# Antibody substitutions against archaeal prefoldin subunit beta

The target is prefoldin subunit beta from Archaea: MTSELPPQIQNQIAQLQQVQQQVQALSMQKSQIEAMQKESKMALEELERLADDAVIYRSVGELVIKTTKEESVSKLKDREETLSLRLQSISRQEERLTARFKQLQEQIQQALGPRAQ

The starting Fv, with its heavy (HC) and light (LC) chains each numbered sequentially: VH: EVQLVQSGAEVKKPGASVKVSCKASGYTFTKHTIHWVRQAPGQGLEWIGGINLKKGKTKYRQKFQGRVTMTADTSTSTVYMELSSLRSEDTAVYYCARAKTIYFSDGYDHGFDVWGQGTLVTVSS VL: DVQVTQSPSSLSASVGDRVTITCRSSQSDIELALLILSSWYLHKPGKAPQLLIYEDFFRASGVPDRFSGSGSGTDFTLTISSLQPEDFATYYCMQDSPGISTFGQGTKVEIK

Folding the sequences together gives this model.
């Protein structure tokens, strides 16, 4: 019953729960970006098999716009780079949140551990 | 000791240009991007654009494209923002700010952790 | 053109109150939304803005732990757990994506 604990400990427990939710949100984003990378790699492989003058369309909202193989490959390579950099930033966010989780966990344990035994 | 110090207030007529300087000190100038933000009277903060000092690349908000130019002098650790074809609506306090984190070479920079003191630019007939 | 909307635009509160400010992007593309990072700033008249939260969650150096950030995608929140006298100011969120930084319109927090 956390409401009977000192206010400082209650605040630390609330922060721990918030960090857990943040890590879960990042893990979901990571999975979504990894799926987009797989899709992008598959599209690049298919484009590489096409003739350089192949007729290609892309969707922009309700519009279907004619494009070229060269432009499509360039855009997918840019997309791959962007997704990779976002994954690197997520990895750094996860590392920092994990460190903060461990720090809070140790602080709470030190405040409670000797008293529980 | 990280500082951004801006040039003084300016009064300009419509149609003129203004060039505001922002001198950086206390850190390695090329390791961070510099951005410009303004606040008109009674309005919120508005991002104008930024400059990557390692590569010399700039990004501008579309609204300012064609009127704004950002340059740097690495020998003096100074960034400049020039805004041309001034209108009364450009009356504002202009801030330079340093981004804490660089994710992309093309200006995906994040967290403006150090700000200049602001420069008032007044455009009046 | 992405717009960033804060809610509320203003609020009145007393010292000790819990304050929550939200920041929402008009971005409808799921892939582009995953690239958004948020930051929060405190701004008082006559002073430069001060960074409070960066990369969605992390307090800037020297920022008290009563300030916290949360959210992801297009929706982000700044929370002040117990408002102090020095916290009466205008708060701005900023959302960053590749090549573009966009401020919200601001939230003025006034003393009641």
């Amino acid at each position: 019953m956390t409401s009977e604990l000192p206010p400082q400990i209650q605040n630390q427990i609330a922060q721990l729960q918030q960090v857990q939710q943040q890590v879960q949100a990042l893990s979901m984003q990571k999975s979504q970006i990894e799926a987009m990378q797989k899709e992008s790699k598959m599209a690049l492989e298919e484009l590489e098999r096409l003739a350089d003058d192949a007729v290609i369309y892309r969707s922009v909202g309700e519009l279907v716009i004619k494009t070229t193989k060269e432009e499509s490959v360039s855009k997918l390579k840019d997309r791959e780079e962007t997704l990779s950099l976002r994954l690197q930033s997520i990895s750094r966010q996860e590392e920092r949140l994990t460190a903060r989780f461990k720090q809070l966990q140790e602080q709470i344990q030190q405040a409670l551990g000797p008293r529980a035994q | 000791e990280v500082q951004l110090v801006q040039s003084g207030a300016e009064v300009k007529k419509p149609g003129a240009s203004v060039k505001v300087s922002c001198k950086a000190s206390g850190y390695t100038f090329t390791k961070h991007t510099i951005h410009w933000v303004r606040q008109a009277p009674g309005q919120g903060l508005e991002w104008i654009g930024g400059i990557n000092l390692k590569k010399g690349k700039t990004k501008y908000r579309q609204k300012f494209q064609g009127r704004v130019t950002m340059t740097a002098d690495t020998s003096t650790s100074t960034v400049y923002m020039e805004l041309s074809s001034l209108r009364s609506e450009d009356t504002a306090v202009y801030y330079c700010a340093r981004a804490k984190t660089i994710y992309f070479s093309d200006g995906y920079d994040h967290g403006f952790d150090v700000w200049g003191q602001g420069t008032l630019v007044t455009v009046s007939s | 053109d992405v717009q960033v909307t804060q809610s509320p635009s203003s609020l009145s509160a007393s010292v000790g109150d819990r304050v929550t400010i939200t920041c929402r992007s008009s971005q409808s593309d799921i892939e582009l939304a995953l690239l958004i990072l948020s930051s929060w700033y405190l701004h008082k008249p006559g002073k430069a803005p001060q960074l409070l939260i960066y990369e969605d969650f992390f307090r800037a150096s020297g920022v008290p732990d009563r300030f916290s950030g949360s959210g992801s995608g297009t929706d982000f929140t700044l929370t002040i757990s117990s408002l102090q006298p020095e916290d009466f100011a205008t708060y701005y969120c900023m959302q960053d994506s590749p090549g573009i930084s966009t401020f919200g319109q601001g939230t003025k927090v006034e003393i009641k």

All structures and binding effects described here come from computation rather than measurement.

## Trial 1: LC E55W and R59Q

When LC E55W and R59Q are introduced into the starting design, predicted binding declines sharply. In CDR-L2, LC Glu55 forms a salt bridge with target Arg96 and a backbone hydrogen bond with target Gln93, while LC Arg59 lies near the like charge of target Arg100.

The variant has no reliably modelled pose. Glutamine should ease the repulsion, so replacing a paired carboxylate with a bulky indole is the likelier cause. The starting design remains the incumbent.

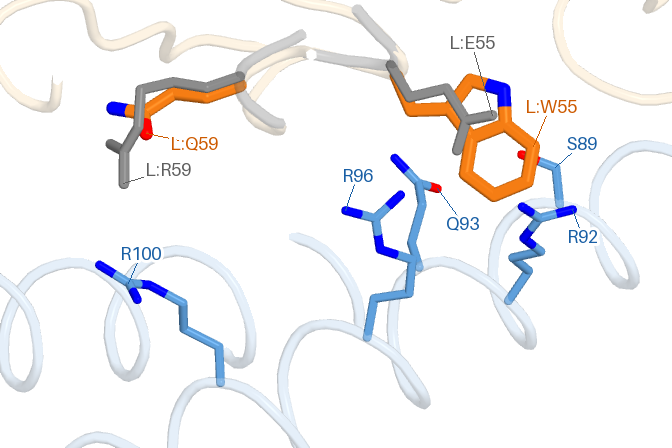
LC E55W and R59Q, with old side chains in gray, new ones in orange, and target Ser89, Arg92, Gln93, Arg96 and Arg100 in blue. Throughout, dashed lines are the polar contacts of just the one model drawn; the discussion ignores those that don't recur across predictions.

## Trial 2: LC I36Y and F57T

With LC I36Y and F57T, computed affinity is greatly diminished versus the incumbent. LC Ile36 in CDR-L1 only grazes target Arg86, whereas LC Phe57 in CDR-L2 rests against target Gln22, Leu26 and Leu97.

The variant cannot be placed with confidence. Threonine may be too small and polar to cover the two leucines, although crowding by the new tyrosine could also contribute.

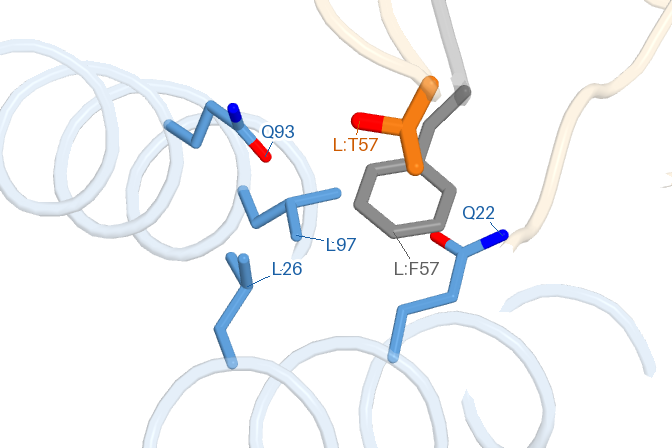
LC F57T with target Gln22, Leu26, Gln93 and Leu97.

## Trial 3: HC G111D and LC I30L

Bearing HC G111D and LC I30L, the binder is predicted to bind more strongly. Neither position, in CDR-H3 and CDR-L1 respectively, touches the target consistently before or after.

Elsewhere, HC Tyr108 gains packing against target Arg86 and LC Glu55 adds a salt bridge to target Arg92, while HC Tyr103 leaves target Ser89. This suggests an indirect effect on loop positioning. Both substitutions pass into the new incumbent.

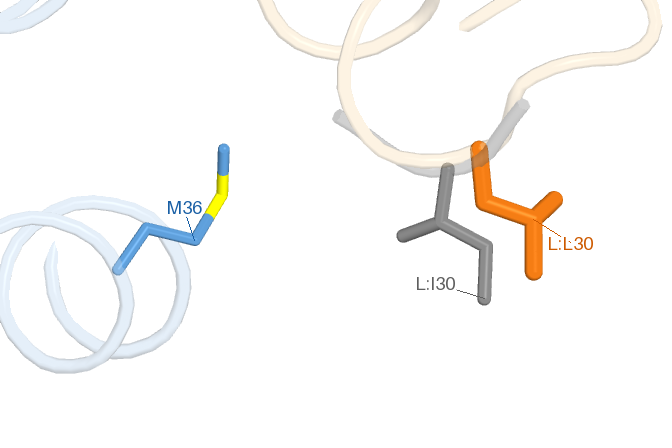
LC I30L with target Met36.

## Trial 4: HC Y103D and LC L35W

HC Y103D and LC L35W greatly weaken modelled binding. HC Tyr103 in CDR-H3 lies against target Arg92, which aspartate scarcely reaches despite its complementary charge. In CDR-L1, tryptophan keeps the contacts of LC Leu35 with target Thr82 and Arg86 and adds target Leu83.

Neighbouring LC Leu34 meanwhile trades target Gln32 for Met36. The indole may displace the loop, but its effect cannot be separated from that of the aspartate. Neither is kept.

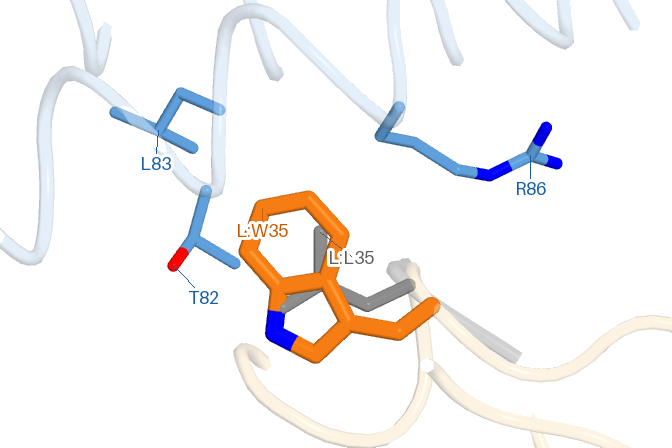
LC L35W with target Thr82, Leu83 and Arg86.

## Trial 5: HC Y103W and LC E55W

The predicted affinity conferred by HC Y103W and LC E55W trails far behind that of the incumbent. No dependable pose emerges to show whether HC Trp103 still meets target Arg92.

LC Glu55 by now pairs with both target Arg92 and Arg96, and a neutral tryptophan can replace neither salt bridge. A second large loss involving LC E55W points to the acid's importance, though neither trial tests it alone.

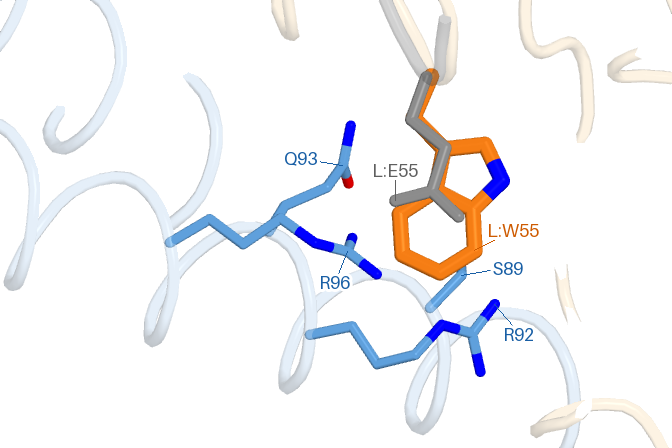
LC E55W, laid onto the earlier design's pose, with target Ser89, Arg92, Gln93 and Arg96.

## Trial 6: HC I102W and Y103K

HC I102W and Y103K are predicted to roughly preserve the incumbent's affinity. HC position 102 makes no lasting target contact with either side chain, and lysine gives up the packing of HC Tyr103 against target Arg92.

That contact therefore seems dispensable, which shifts suspicion in trials 4 and 5 toward the LC substitutions. The incumbent stays.

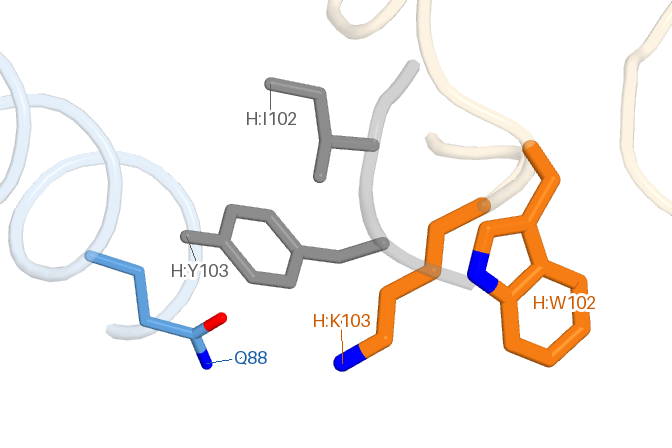
HC Y103K and I102W with target Gln88, the old binder laid onto the new pose.

## Trial 7: LC E31I and L34R

When LC E31I and L34R enter the incumbent, predicted binding declines. In CDR-L1, isoleucine retains the packing of LC Glu31 against target Met36 and removes a like charge near target Glu39, but reduces the salt bridge with target Arg79 to simple packing.

Arginine at LC position 34 keeps the backbone hydrogen bond to target Arg86, hydrogen-bonds to target Gln32 and touches Met36, but loses leucine's contact with target Ile33. LC Arg59 and Asp65 also gain hydrogen bonds to target Gln15. Such bonds compete with water and apparently do not repay the lost ion pair and nonpolar fit.

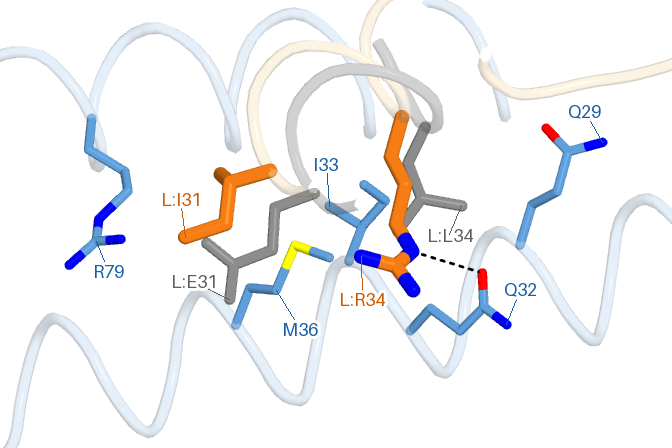
LC L34R and E31I with target Gln29, Gln32, Ile33, Met36 and Arg79.

## Trial 8: HC A99L, K100A and Y108D with LC F57Y

With HC A99L, K100A and Y108D plus LC F57Y, expected affinity is diminished versus the incumbent. HC positions 99 and 100 have no regular target contact in either design, and LC Tyr57 meets target Gln22 and Leu26 as phenylalanine does.

The clearest change is at HC Tyr108, which covers target Leu85 and Arg86, a surface that aspartate only brushes. HC Tyr103 also loses target Arg92. Lost aromatic packing is a plausible cause, though the four substitutions cannot be disentangled.

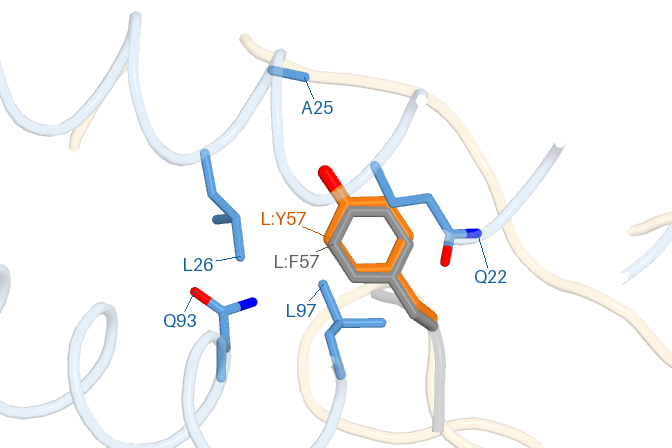
LC F57Y with target Gln22, Ala25, Leu26, Gln93 and Leu97.

## Trial 9: LC E55R and F57L

Bearing LC E55R and F57L, the binder is modelled as binding far less strongly. The pose changes: LC Arg55 lies against target Leu85, and LC Leu57 meets target Ser89, Arg92 and Gln93 instead of Gln22 and Leu26.

In the old pose, the new arginine would face target Arg92 and Arg96, turning attraction into repulsion. Together with the loss of the aromatic ring, this probably dislodges CDR-L2.

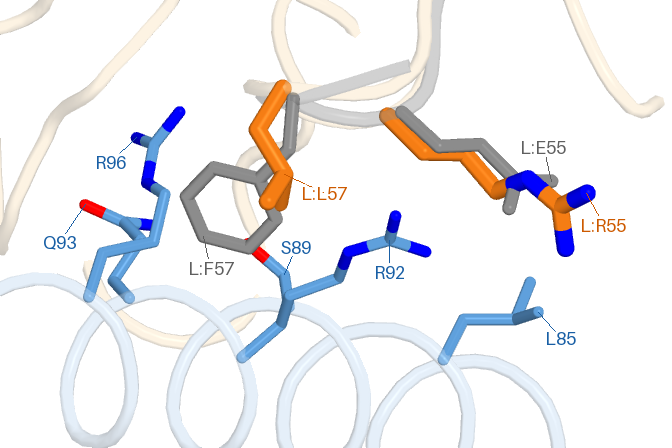
LC F57L and E55R with target Leu85, Ser89, Arg92, Gln93 and Arg96, the old binder laid onto the new pose.

## Trial 10: HC Y108F and LC D56T

HC Y108F and LC D56T severely weaken predicted binding. HC Tyr108 packs against target Leu85 and Arg86, and LC Asp56 in CDR-L2 hydrogen-bonds to target Gln93. Neither replacement holds a stable contact.

The disturbance reaches CDR-L1, where LC Leu34 loses target Ile33 and its backbone bond to Arg86, and LC Leu35 loses target Thr82. The missing hydroxyl, the branched threonine or both may alter how the loops sit on the helices.

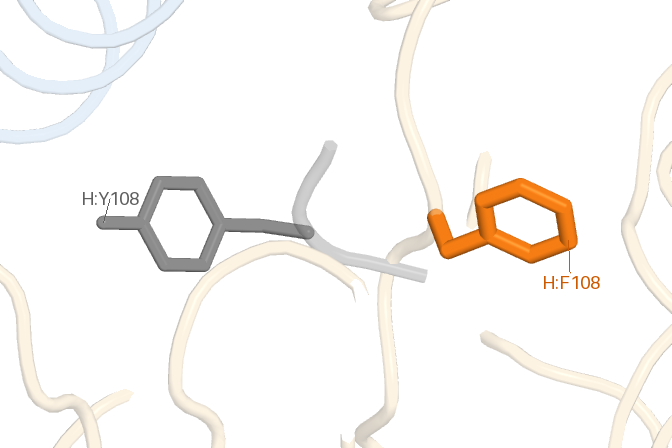
HC Y108F, the old binder laid onto the new pose, with no target residue near enough to draw.

## Trial 11: HC H110Y and LC L32K

The computed affinity conferred by HC H110Y and LC L32K exceeds that of the incumbent. Neither the old nor the new residues engage the target steadily.

Within CDR-L1, however, LC Glu31 gains packing against target Arg79 and no longer sits near target Glu39, while LC Leu34 gains target Met36. A better-seated loop may explain the gain. Both substitutions are carried forward.

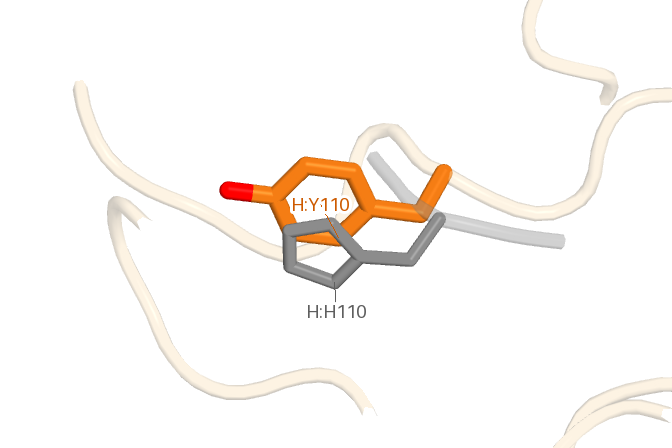
HC H110Y, with no target residue near enough to draw.

## Trial 12: HC Y110G and D111G with LC S38A and D96E

HC Y110G and D111G with LC S38A and D96E are predicted to enhance affinity over the incumbent. These positions lie in CDR-H3, CDR-L1 and CDR-L3, and none has a persistent target contact before or after, so the contacts do not explain the result.

All four are adopted, replacing the tyrosine from trial 11 and restoring the original HC Gly111.

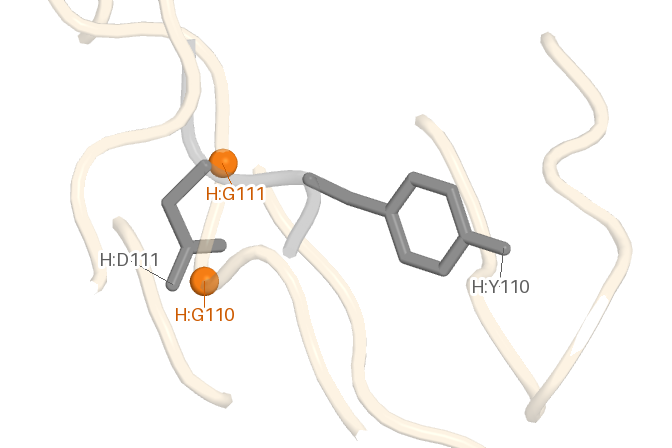
HC Y110G and D111G, the old binder laid onto the new pose, with no target residue near enough to draw.

## Trial 13: HC S105W with LC L34Y, L37W and F58L

When HC S105W and LC L34Y, L37W and F58L are introduced, modelled binding falls steeply. In the incumbent, LC Leu34 fits against target Gln29, Gln32, Ile33 and Met36, and LC Phe58 covers target Gln93, Arg96 and Leu97. LC Leu37 only skims the target, and HC Ser105 has no consistent contact.

The variant's pose is uncertain. Larger rings may overcrowd CDR-L1, while leucine may underfill the phenylalanine's site in CDR-L2.

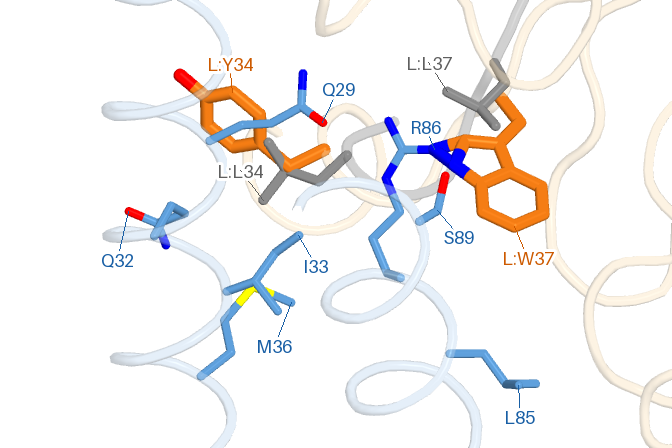
LC L34Y and L37W with target Gln29, Gln32, Ile33, Met36, Leu85, Arg86 and Ser89.

## Trial 14: LC L34S, L35E, F57L and F58L

With LC L34S, L35E, F57L and F58L, predicted affinity is far below the incumbent's. All four original residues pack against the target: the leucines around Ile33, Thr82 and Arg86, and the phenylalanines around Leu26 and Leu97.

No trustworthy pose is obtained. Making the CDR-L1 pair polar while shrinking the CDR-L2 pair probably erodes both nonpolar patches, and any attraction between LC Glu35 and target Arg86 appears insufficient to compensate.

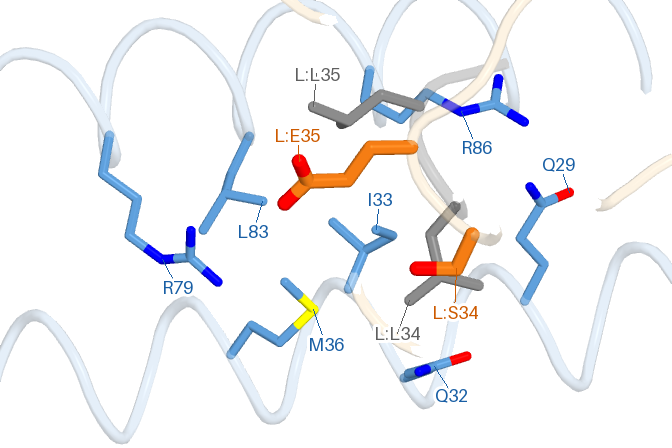
LC L34S and L35E with target Gln29, Gln32, Ile33, Met36, Arg79, Leu83 and Arg86.

## Trial 15: HC A99T and Y108F

Bearing HC A99T and Y108F, the binder is expected to bind less strongly. HC position 99 still has no steady partner on the target. HC Phe108 keeps tyrosine's packing against target Leu85, Arg86 and Ser89 and adds a backbone hydrogen bond to target Arg92. LC Pro98 gains target Thr82, while LC Leu34 loses target Met36.

These contacts give no clear reason for the decline. Both trials containing HC Y108F fare worse, which suggests a role for the hydroxyl without isolating it.

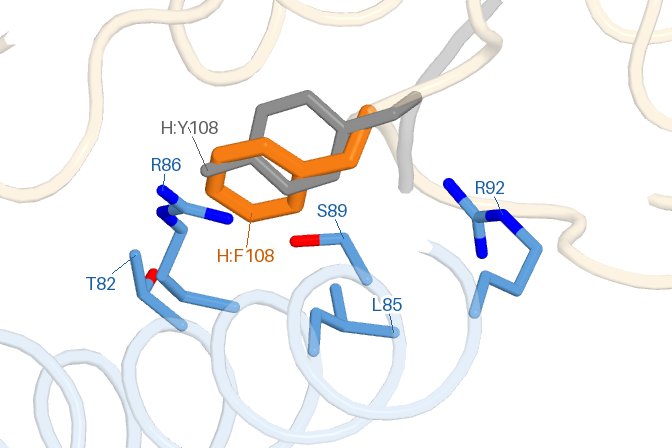
HC Y108F with target Thr82, Leu85, Arg86, Ser89 and Arg92.

## The resulting design and what the target favors

The best design is the incumbent from trial 12, which differs from the start by HC H110G and LC I30L, L32K, S38A and D96E. It is predicted to bind far better than the start, through a confidently modelled interface.

Its sequence is: VH: EVQLVQSGAEVKKPGASVKVSCKASGYTFTKHTIHWVRQAPGQGLEWIGGINLKKGKTKYRQKFQGRVTMTADTSTSTVYMELSSLRSEDTAVYYCARAKTIYFSDGYDGGFDVWGQGTLVTVSS VL: DVQVTQSPSSLSASVGDRVTITCRSSQSDLEKALLILASWYLHKPGKAPQLLIYEDFFRASGVPDRFSGSGSGTDFTLTISSLQPEDFATYYCMQESPGISTFGQGTKVEIK

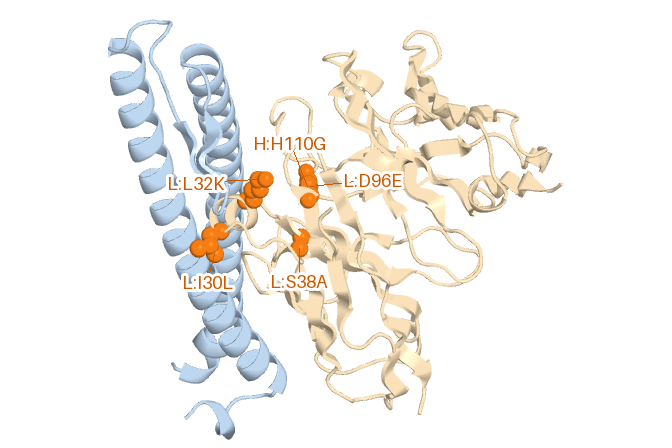
The whole final complex, with the target in pale blue, the binder in pale orange and the side chains that differ from the start as orange spheres.

On this helical, arginine-rich surface, the predictions favor well-placed acids beside closely fitted nonpolar side chains, mostly from the light chain. In CDR-L2, LC Glu55 pairs with target Arg92 and Arg96, LC Asp56 hydrogen-bonds to target Gln93, and the rings of LC Phe57 and Phe58 cover the patch around target Leu26 and Leu97. In CDR-L1, the preference is for an acid at position 31, facing target Arg79, and leucines at positions 34 and 35. The heavy chain contributes Tyr108 against target Leu85, Arg86 and Ser89.

Since the substitutions all come in groups, these preferences are inferences. The predictions disfavor bulky or positive residues at LC position 55, larger or polar replacements for the two leucines, and smaller side chains at the three aromatic sites. Every predicted gain comes from leaving these contact residues in place and changing loop positions that do not themselves steadily touch the target.